Mutational analysis of an antibody Fv designed against an archaeal Roadblock/LAMTOR2 domain-containing protein

Target, a Roadblock/LAMTOR2 domain-containing protein from Archaea: MIERGLQDIVALRGVASVLLVEEDGFVVYRTEPEDSDDTLTISKWLEMTRTVEAQATITLVMERGYVVLKPVARRTLMVSCERNVNLGAVRKVLDELDWAA

Starting Fv, with heavy (HC) and light (LC) chains each numbered sequentially: VH: EVQLQESGPSLVKPSQTLSLTCSVTGDLVANANWSWIRKFPGNKLEYMGYINQYGTARYHPSLKSRISITRDTSKNQYYLQLNSVTTEDTATYYCASYKLDVWGAGTTVTVSS VL: DIVLTQSPATLSVTPGDSVSLSCRASQSVIFDLHWYQQKSHESPRLLIKYASIRDSGIPSRFSGSGSGTDFTLSINSVETEDFGMYFCQQTRSFPRTFGGGTKLEIK

Modelled complex:
């Protein structure tokens, strides 16, 4: 269920990395680790999701890409995308999959 | 519609530097991550490294001391430089997208005196 | 480094046969395992990504299965165009690594 959703999202062209993190920042799943520590970045992204009510999906527009933060039950899915990604395709996969247990 | 094409010398002498260019059409080099892969005689494939959309590269640990991957966004190209080559660097070199769903045609480089 | 061991090294078949190619990882790659085809004088071609997802344009006779350390590429009813090399590759841990390949050849 959650594993299938992770497979479908990581497989999209232009998706560079995916993390699934718990409320406290514990990483349940991540794609190939970067060569730098991203603990502070994850904490910052989690804090951003807490400032938005109603379990909304947040899209961060970065200079050279996008980050999509999607609440999934008590976890947060963090999808880092290249600038050339089809965001519509990413959003469609995120919306079509049943992420709840 | 994204296409990659390698170019560079087919013959390099031992101890010299191997330099290859990947020309990209159908996408902007600045907007994605890009890979270099090589295939040795005997069908052994090695992932050499990638350059990310921020211009930062990551290298296979065994190559780290002598490899450089760079780019020129104004020419829409990215590059492989491999210093101090030996005959063991004889291979077909490929550029490819980060997820290896698009590959160049490959260029065979022989390292020989 | 994660070592991928492919078996068999060579598989001799007649067109129309169905085959399975094995890839085993030295440690769990979860589902971060991909399959490529390379024919003579061609570049590698991505077939299956993330264990079981066909890349765009790949015929439905190709399918992938498995998770963790044990993965299979299946080809139902091999066609003459399918002969060549098949490689698995993992992206779970850097450096990314490839298996040694399986040669699919005509009997």
């Amino acid at each position: 269920m959650i594993e299938r959703g992770l497979q479908d999202i990581v497989a999209l062209r232009g998706v560079a990395s995916v993390l699934l993190v718990e409320e406290d920042g514990f990483v349940v799943y991540r794609t190939e680790p970067e060569d730098s520590d991203d603990t502070l970045t994850i904490s910052k992204w989690l804090e951003m999701t807490r400032t938005v009510e109603a379990q909304a999906t947040i899209t961060l527009v970065m200079e050279r890409g996008y980050v999509v933060l999607k609440p999934v039950a008590r976890r947060t899915l963090m999808v880092s995308c290249e600038r050339n990604v089809n965001l519509g395709a990413v959003r469609k996969v995120l919306d079509e999959l049943d992420w709840a247990a | 519609e994204v296409q990659l094409q390698e170019s560079g010398p087919s013959l390099v002498k031992p101890s010299q530097t191997l330099s290859l260019t990947c020309s990209v059409t159908g996408d902007l080099v600045a907007n994605a991550n890009w890979s270099w892969i090589r295939k040795f005689p005997g069908n052994k494939l090695e992932y050499m490294g990638y350059i990310n959309q921020y211009g930062t590269a990551r290298y296979h640990p065994s190559l780290k001391s002598r490899i450089s991957i760079t780019r020129d966004t104004s020419k829409n190209q990215y590059y492989l430089q491999l210093n101090s080559v030996t005959t063991e660097d004889t291979a077909t070199y490929y550029c490819a997208s980060y997820k290896l769903d698009v590959w160049g045609a490959g260029t065979t480089v022989t390292v020989s005196s | 480094d994660i070592v991928l061991t492919q078996s068999p090294a060579t598989l001799s078949v007649t067109p129309g046969d169905s085959v399975s190619l094995s890839c085993r990882a030295s440690q769990s790659v979860i589902f971060d395992l991909h399959w490529y085809q390379q024919k003579s004088h061609e570049s590698p071609r991505l077939l299956i990504k993330y264990a079981s997802i066909r890349d765009s344009g790949i015929p439905s006779r190709f399918s992938g299965s498995g998770s963790g350390t044990d993965f299979t590429l299946s080809i139902n009813s091999v066609e003459t165009e399918d002969f060549g090399m098949y490689f698995c590759q993992q992206t779970r841990s850097f450096p990314r690594t490839f298996g040694g390949g399986t040669k699919l050849e005509i009997k």

The structures and binding effects described here, however plausible, are computed predictions rather than measurements.

Taken as a pair, HC Asp27Glu + Asn33His are predicted to give tighter binding than the starting design. In CDR-H1, the longer HC Glu27 keeps the hydrogen bond to target Asn84 and reaches target Arg13 for a salt bridge. HC His33 retains a backbone hydrogen bond to target Glu82 and adds packing against it. Either mutation could be responsible, and this mutant becomes the template, the best design so far.

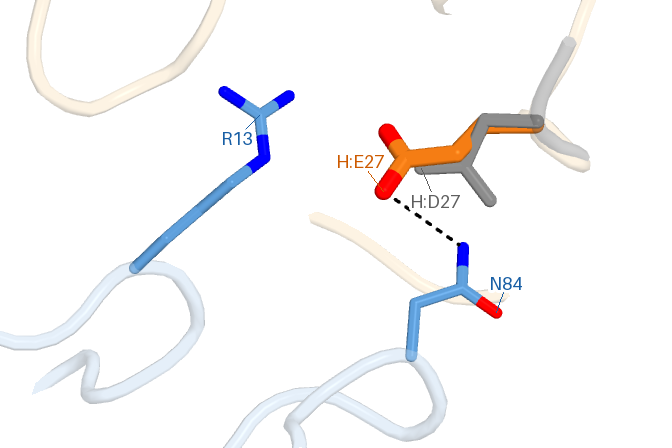
HC Asp27Glu, with the old side chain in gray, the new one in orange, and target Arg13 and Asn84 in blue. The close-ups each come from a single predicted structure, whose polar contacts are dashed; the text follows the consensus of the predictions, so the two can differ.

Computed binding for HC Ala30Tyr + LC Phe31Val is much weaker than for the template. HC Tyr30 gains a contact with target Arg64. In CDR-L1, however, LC Phe31 lies against target Glu3, Leu6, Gln7 and Tyr29, whereas valine reaches only Gln7. The lost packing may outweigh the gain, and the template is kept.

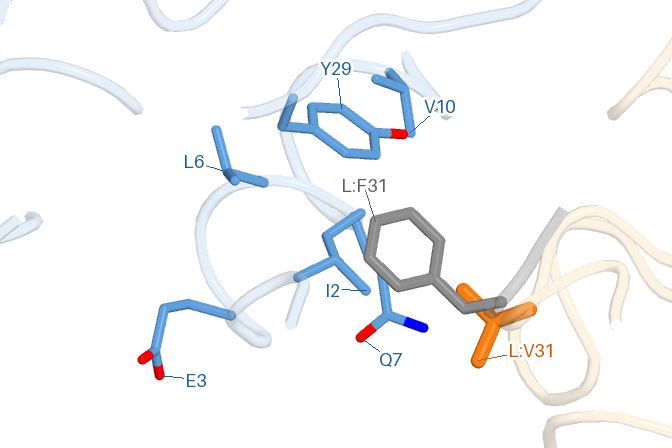
LC Phe31Val beside target Glu3, Leu6, Gln7 and Tyr29.

Following LC Phe94Met + Arg96Asn, the modelled complex is less stable. Both CDR-L3 positions give up target Glu32: LC Met94 rests on target Pro33 instead, and neutral LC Asn96 cannot replace the arginine's salt bridge. A new hydrogen bond from HC Tyr98 to that glutamate apparently does not compensate.

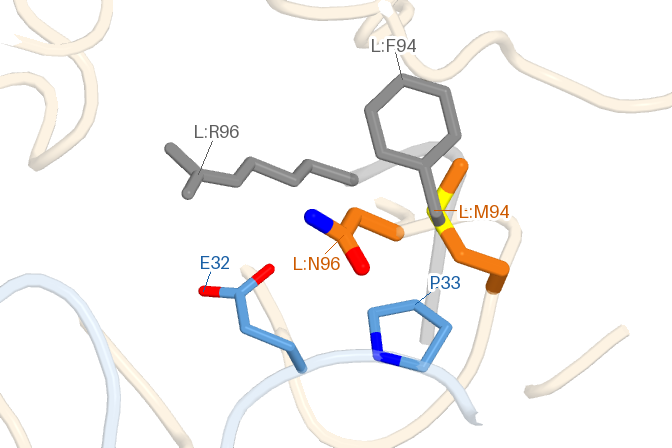
LC Phe94Met + Arg96Asn with target Glu32 and Pro33.

LC Phe31Leu + Arg92Phe makes predicted binding much weaker. The pair removes the CDR-L1 ring that lies on the target helix and the CDR-L3 arginine that hydrogen-bonds to the backbone of target Arg30. The mutant cannot be placed reliably on the target, so its new contacts are unknown.

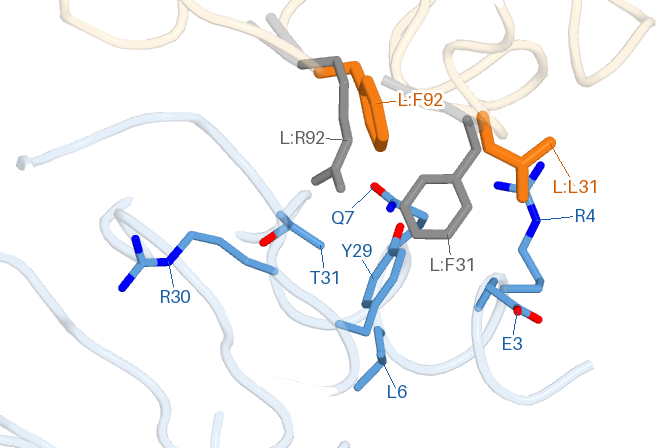
LC Phe31Leu + Arg92Phe near target Glu3, Gln7, Tyr29 and Arg30.

The HC Gln53Phe + Lys99Gly change seems to hurt computed binding. In CDR-H2, HC Phe53 still touches target Arg64 and Glu82 but lacks the glutamine's hydrogen bonds to the backbone of target Arg64 and Arg83. In CDR-H3, glycine abolishes the lysine's bonds to the backbone of target Val10, Leu12 and Val15. Both losses plausibly leave target carbonyls without partners.

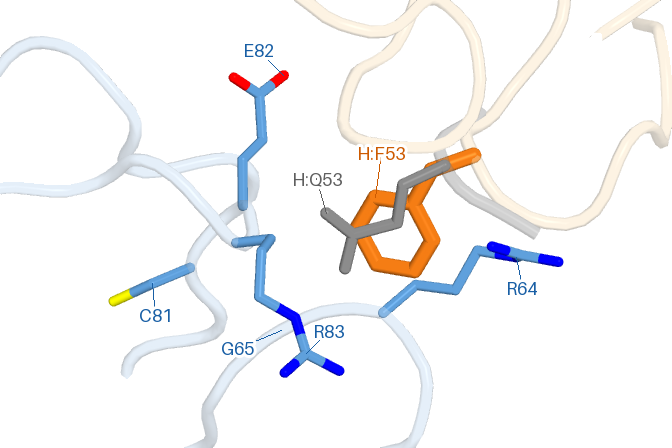
HC Gln53Phe among target Arg64, Glu82 and Arg83.

In the HC Asn52Tyr mutant, the predicted interaction is strengthened. The CDR-H2 asparagine makes no lasting contact, while tyrosine is long enough to hydrogen-bond to target Glu34. Nearby, target Glu32 gains a hydrogen bond from HC Tyr50 and a salt bridge from HC Arg58, suggesting a better fit to this whole acidic loop. The mutation joins the template.

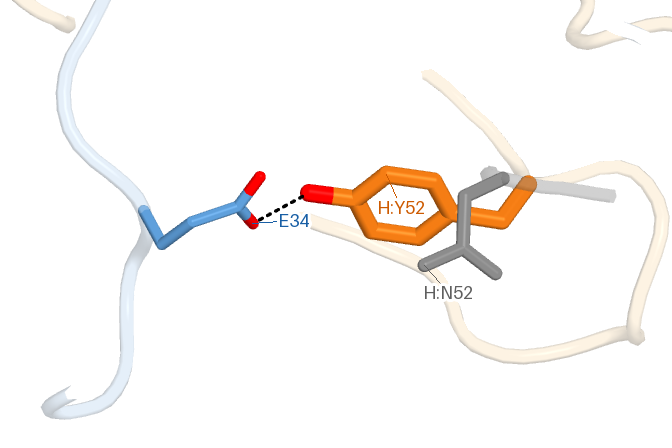
HC Asn52Tyr with target Glu34.

Taken together, HC Arg58Gly + Asp101Thr are expected to leave binding far looser than in the template. HC Arg58 pairs with target Glu32, bonds to the backbone of target Pro33 and touches target Asp35, while HC Asp101 in CDR-H3 pairs with target Arg13. Neither replacement holds a contact, so lost charge complementarity is a likely cause.

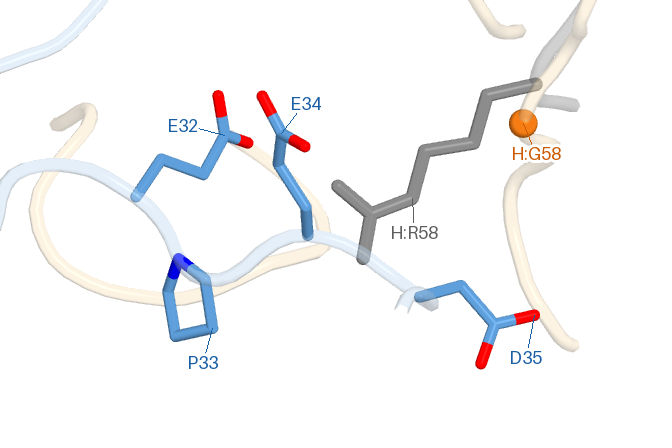
HC Arg58Gly beside target Glu32, Pro33, Glu34 and Asp35.

Computed binding for HC Glu27Asp is essentially unaltered. This reversion keeps the hydrogen bond and packing with target Asn84 but drops the salt bridge to target Arg13. That bridge therefore seems to add little here, and the template retains glutamate.

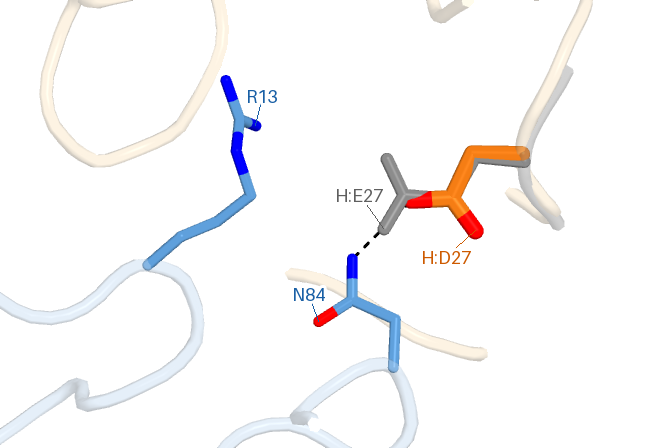
HC Glu27Asp with target Arg13 and Asn84.

Following HC Lys99Trp, the complex is predicted to be less stable. Tryptophan lies against target Arg13, Gly14, Val15 and Glu82 and keeps the bond to the Val15 backbone, but those to target Val10 and Leu12 disappear. A compact ammonium group, able to donate in several directions, probably suits this site better than a large ring.

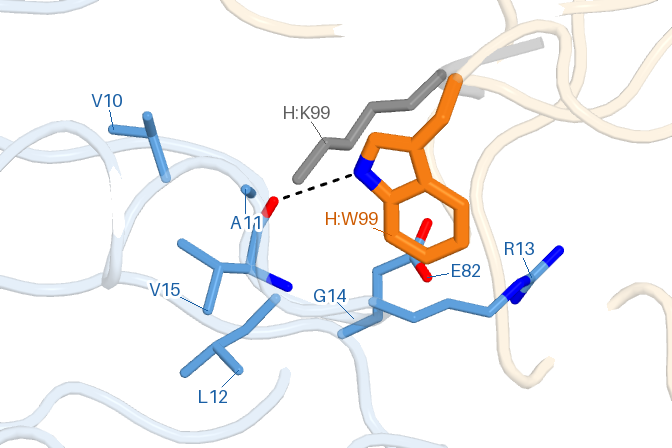
HC Lys99Trp near target Val10, Leu12, Arg13, Val15 and Glu82.

HC Tyr54Glu + LC Asp32Glu makes modelled binding stronger. Where the CDR-H2 tyrosine only leans on target Arg64, HC Glu54 forms a salt bridge with it and also touches target Glu63. In CDR-L1, LC Glu32 preserves the hydrogen bond to target Tyr29 and extends to target Thr31. Their contributions cannot be separated, and both enter the template.

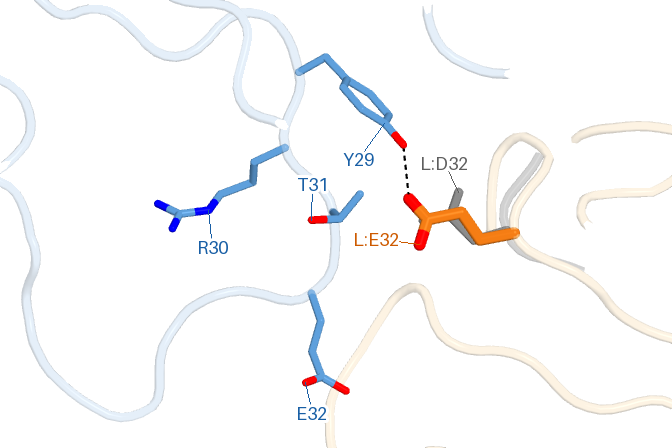
LC Asp32Glu beside target Tyr29 and Thr31.

The LC Tyr50Ile change seems to do next to nothing to predicted binding. This CDR-L2 position still covers target Val10 and Ala11, while packing replaces its hydrogen bond to target Gln7. Hydrophobic coverage of the helix may be sufficient here. The template keeps tyrosine.

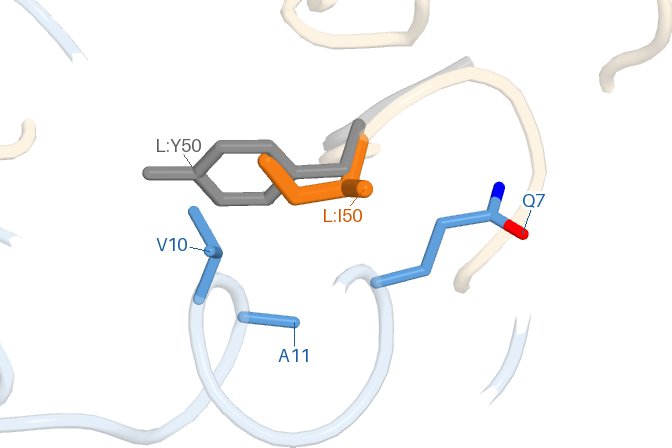
LC Tyr50Ile with target Gln7, Val10 and Ala11.

In the LC Glu32Asn mutant, the computed interaction is weakened. The shorter, neutral side chain bonds to the backbone of target Thr31 in place of target Tyr29, and HC Tyr50 and HC Arg58 lose their bonds to target Glu32. Since aspartate and glutamate both engage target Tyr29, a carboxylate appears preferable.

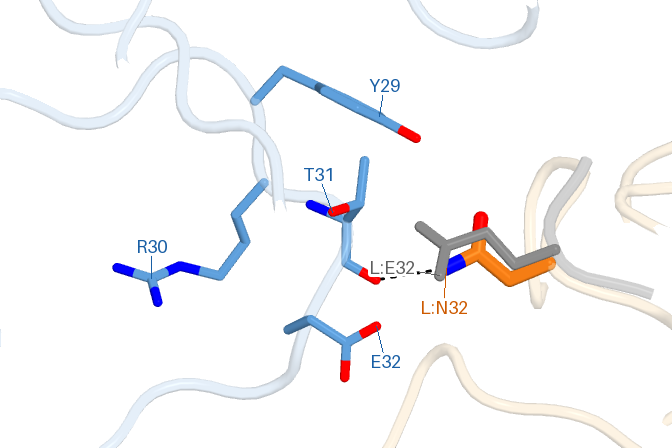
LC Glu32Asn near target Tyr29, Thr31 and Glu32.

The LC Phe31Leu + Glu32Met mutant may well bind less tightly than the template, according to the prediction. LC Leu31 retains only target Gln7 from the ring's broad footprint, and LC Met32 touches target Tyr29 and Thr31 without the hydrogen bond. Either loss could account for the decline.

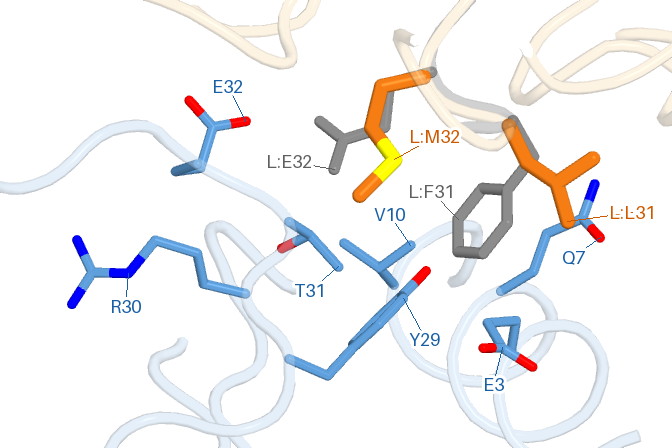
LC Phe31Leu + Glu32Met with target Glu3, Gln7, Tyr29 and Thr31.

Computed binding for HC His33Arg + Lys99Glu is far weaker. HC Arg33 trades the histidine's contacts for a salt bridge with target Glu82 and a bond to the backbone of target Ala16. HC Glu99, however, forfeits the lysine's hydrogen bonds and puts a negative charge near target Glu82, which probably overwhelms any gain.

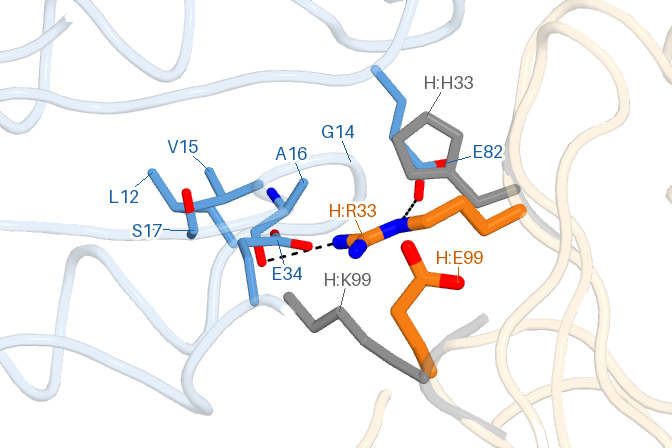
HC His33Arg + Lys99Glu among target Leu12, Val15, Ala16 and Glu82.

Following HC Tyr52Asn + Gln53Phe, the modelled complex is much less stable. HC Asn52 falls short of target Glu34 and Arg64, both contacted by the tyrosine. HC Phe53 bonds to target Arg64 through its own backbone but lacks the amide that engages the backbone of target Glu63, Arg64 and Arg83. Ring packing seems a poor substitute for this polar network.

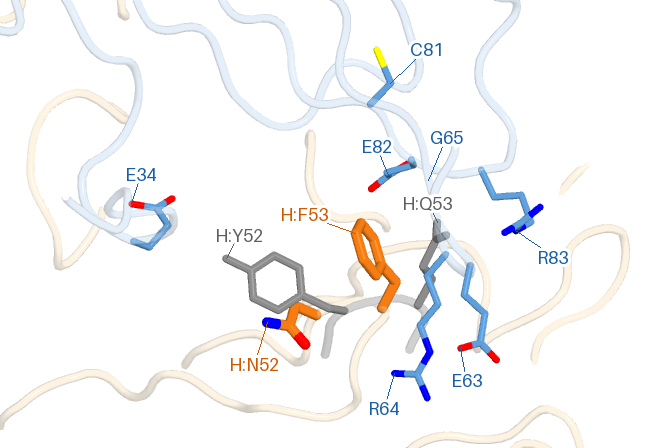
HC Tyr52Asn + Gln53Phe near target Glu34, Glu63, Arg64 and Arg83.

HC Tyr50Thr + LC Ile30Leu makes predicted binding weaker. Threonine in CDR-H2 loses the hydrogen bond to target Glu32, whereas leucine in CDR-L1 meets target Tyr29 as isoleucine does. The contacts point toward the HC mutation, although it is not tested alone.

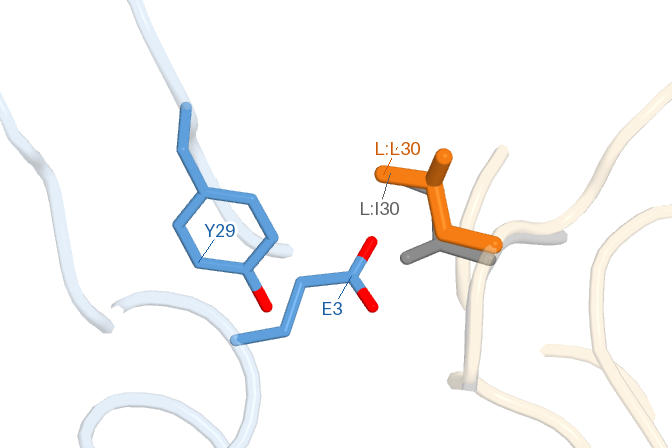
LC Ile30Leu beside target Glu3 and Tyr29.

The HC Tyr52Leu + LC Arg96Lys change appears to hurt modelled binding. LC Lys96 preserves the salt bridge with target Glu32, but HC Leu52 loses target Glu34 and Arg64. HC Tyr50 and HC Arg58 also release target Glu32, consistent with a supporting role for HC Tyr52.

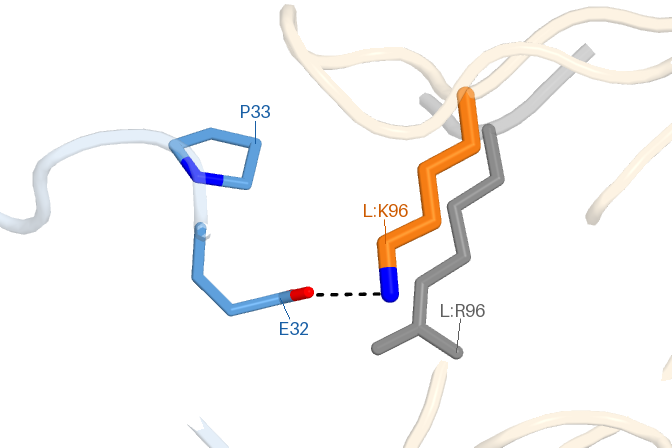
LC Arg96Lys with target Glu32 and Pro33.

In the LC Ile30Val mutant, the predicted interaction is roughly preserved. Isoleucine rests against target Tyr29, while the smaller valine only grazes it and target Glu3, suggesting that this packing matters little. The template is unchanged.

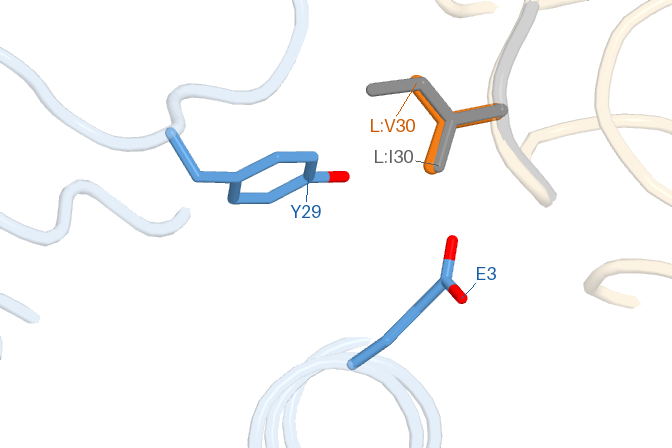
LC Ile30Val near target Glu3 and Tyr29.

The best design overall carries HC Asp27Glu + Asn33His + Asn52Tyr + Tyr54Glu and LC Asp32Glu. Its interface is modelled with confidence, and its predicted binding is far better than that of the starting Fv.

Final sequence: VH: EVQLQESGPSLVKPSQTLSLTCSVTGELVANAHWSWIRKFPGNKLEYMGYIYQEGTARYHPSLKSRISITRDTSKNQYYLQLNSVTTEDTATYYCASYKLDVWGAGTTVTVSS VL: DIVLTQSPATLSVTPGDSVSLSCRASQSVIFELHWYQQKSHESPRLLIKYASIRDSGIPSRFSGSGSGTDFTLSINSVETEDFGMYFCQQTRSFPRTFGGGTKLEIK

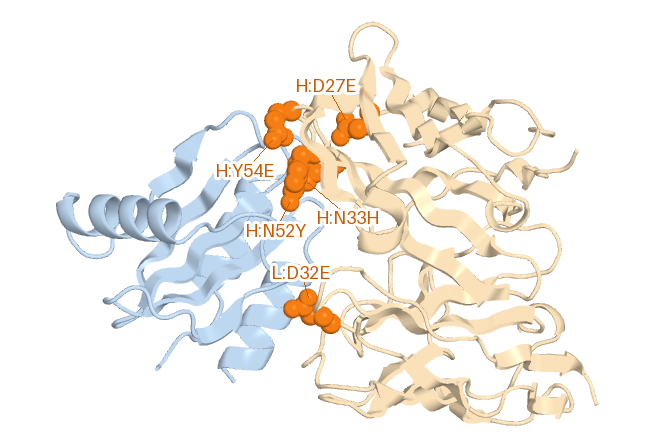
The whole final complex, with the target in pale blue, the binder in pale orange and side chains that differ from the start as orange spheres.

Against the target's loops, the predictions favor matched charges and well-placed hydrogen bonds. Single mutations support lysine at HC 99, facing the backbone of target Val10, Leu12 and Val15, tyrosine at HC 52, reaching target Glu34, and an acid at LC 32, facing target Tyr29. Paired mutations suggest, less directly, HC Tyr50, HC Arg58 and a basic LC 96 around target Glu32, HC Gln53 and HC Glu54 at target Arg64, HC His33 at target Glu82, and HC Asp101 opposite target Arg13.

Along the target helix, the predictions favor hydrophobic coverage, apparently a full aromatic ring at LC 31 and either tyrosine or isoleucine at LC 50. Slightly shorter side chains are tolerated at HC 27 and LC 30. The changes to avoid are exchanging key hydrogen-bond donors for hydrophobic bulk, shrinking LC Phe31, stripping positive charge from around the target's acidic loop, and placing an acid at HC 99 beside target Glu82.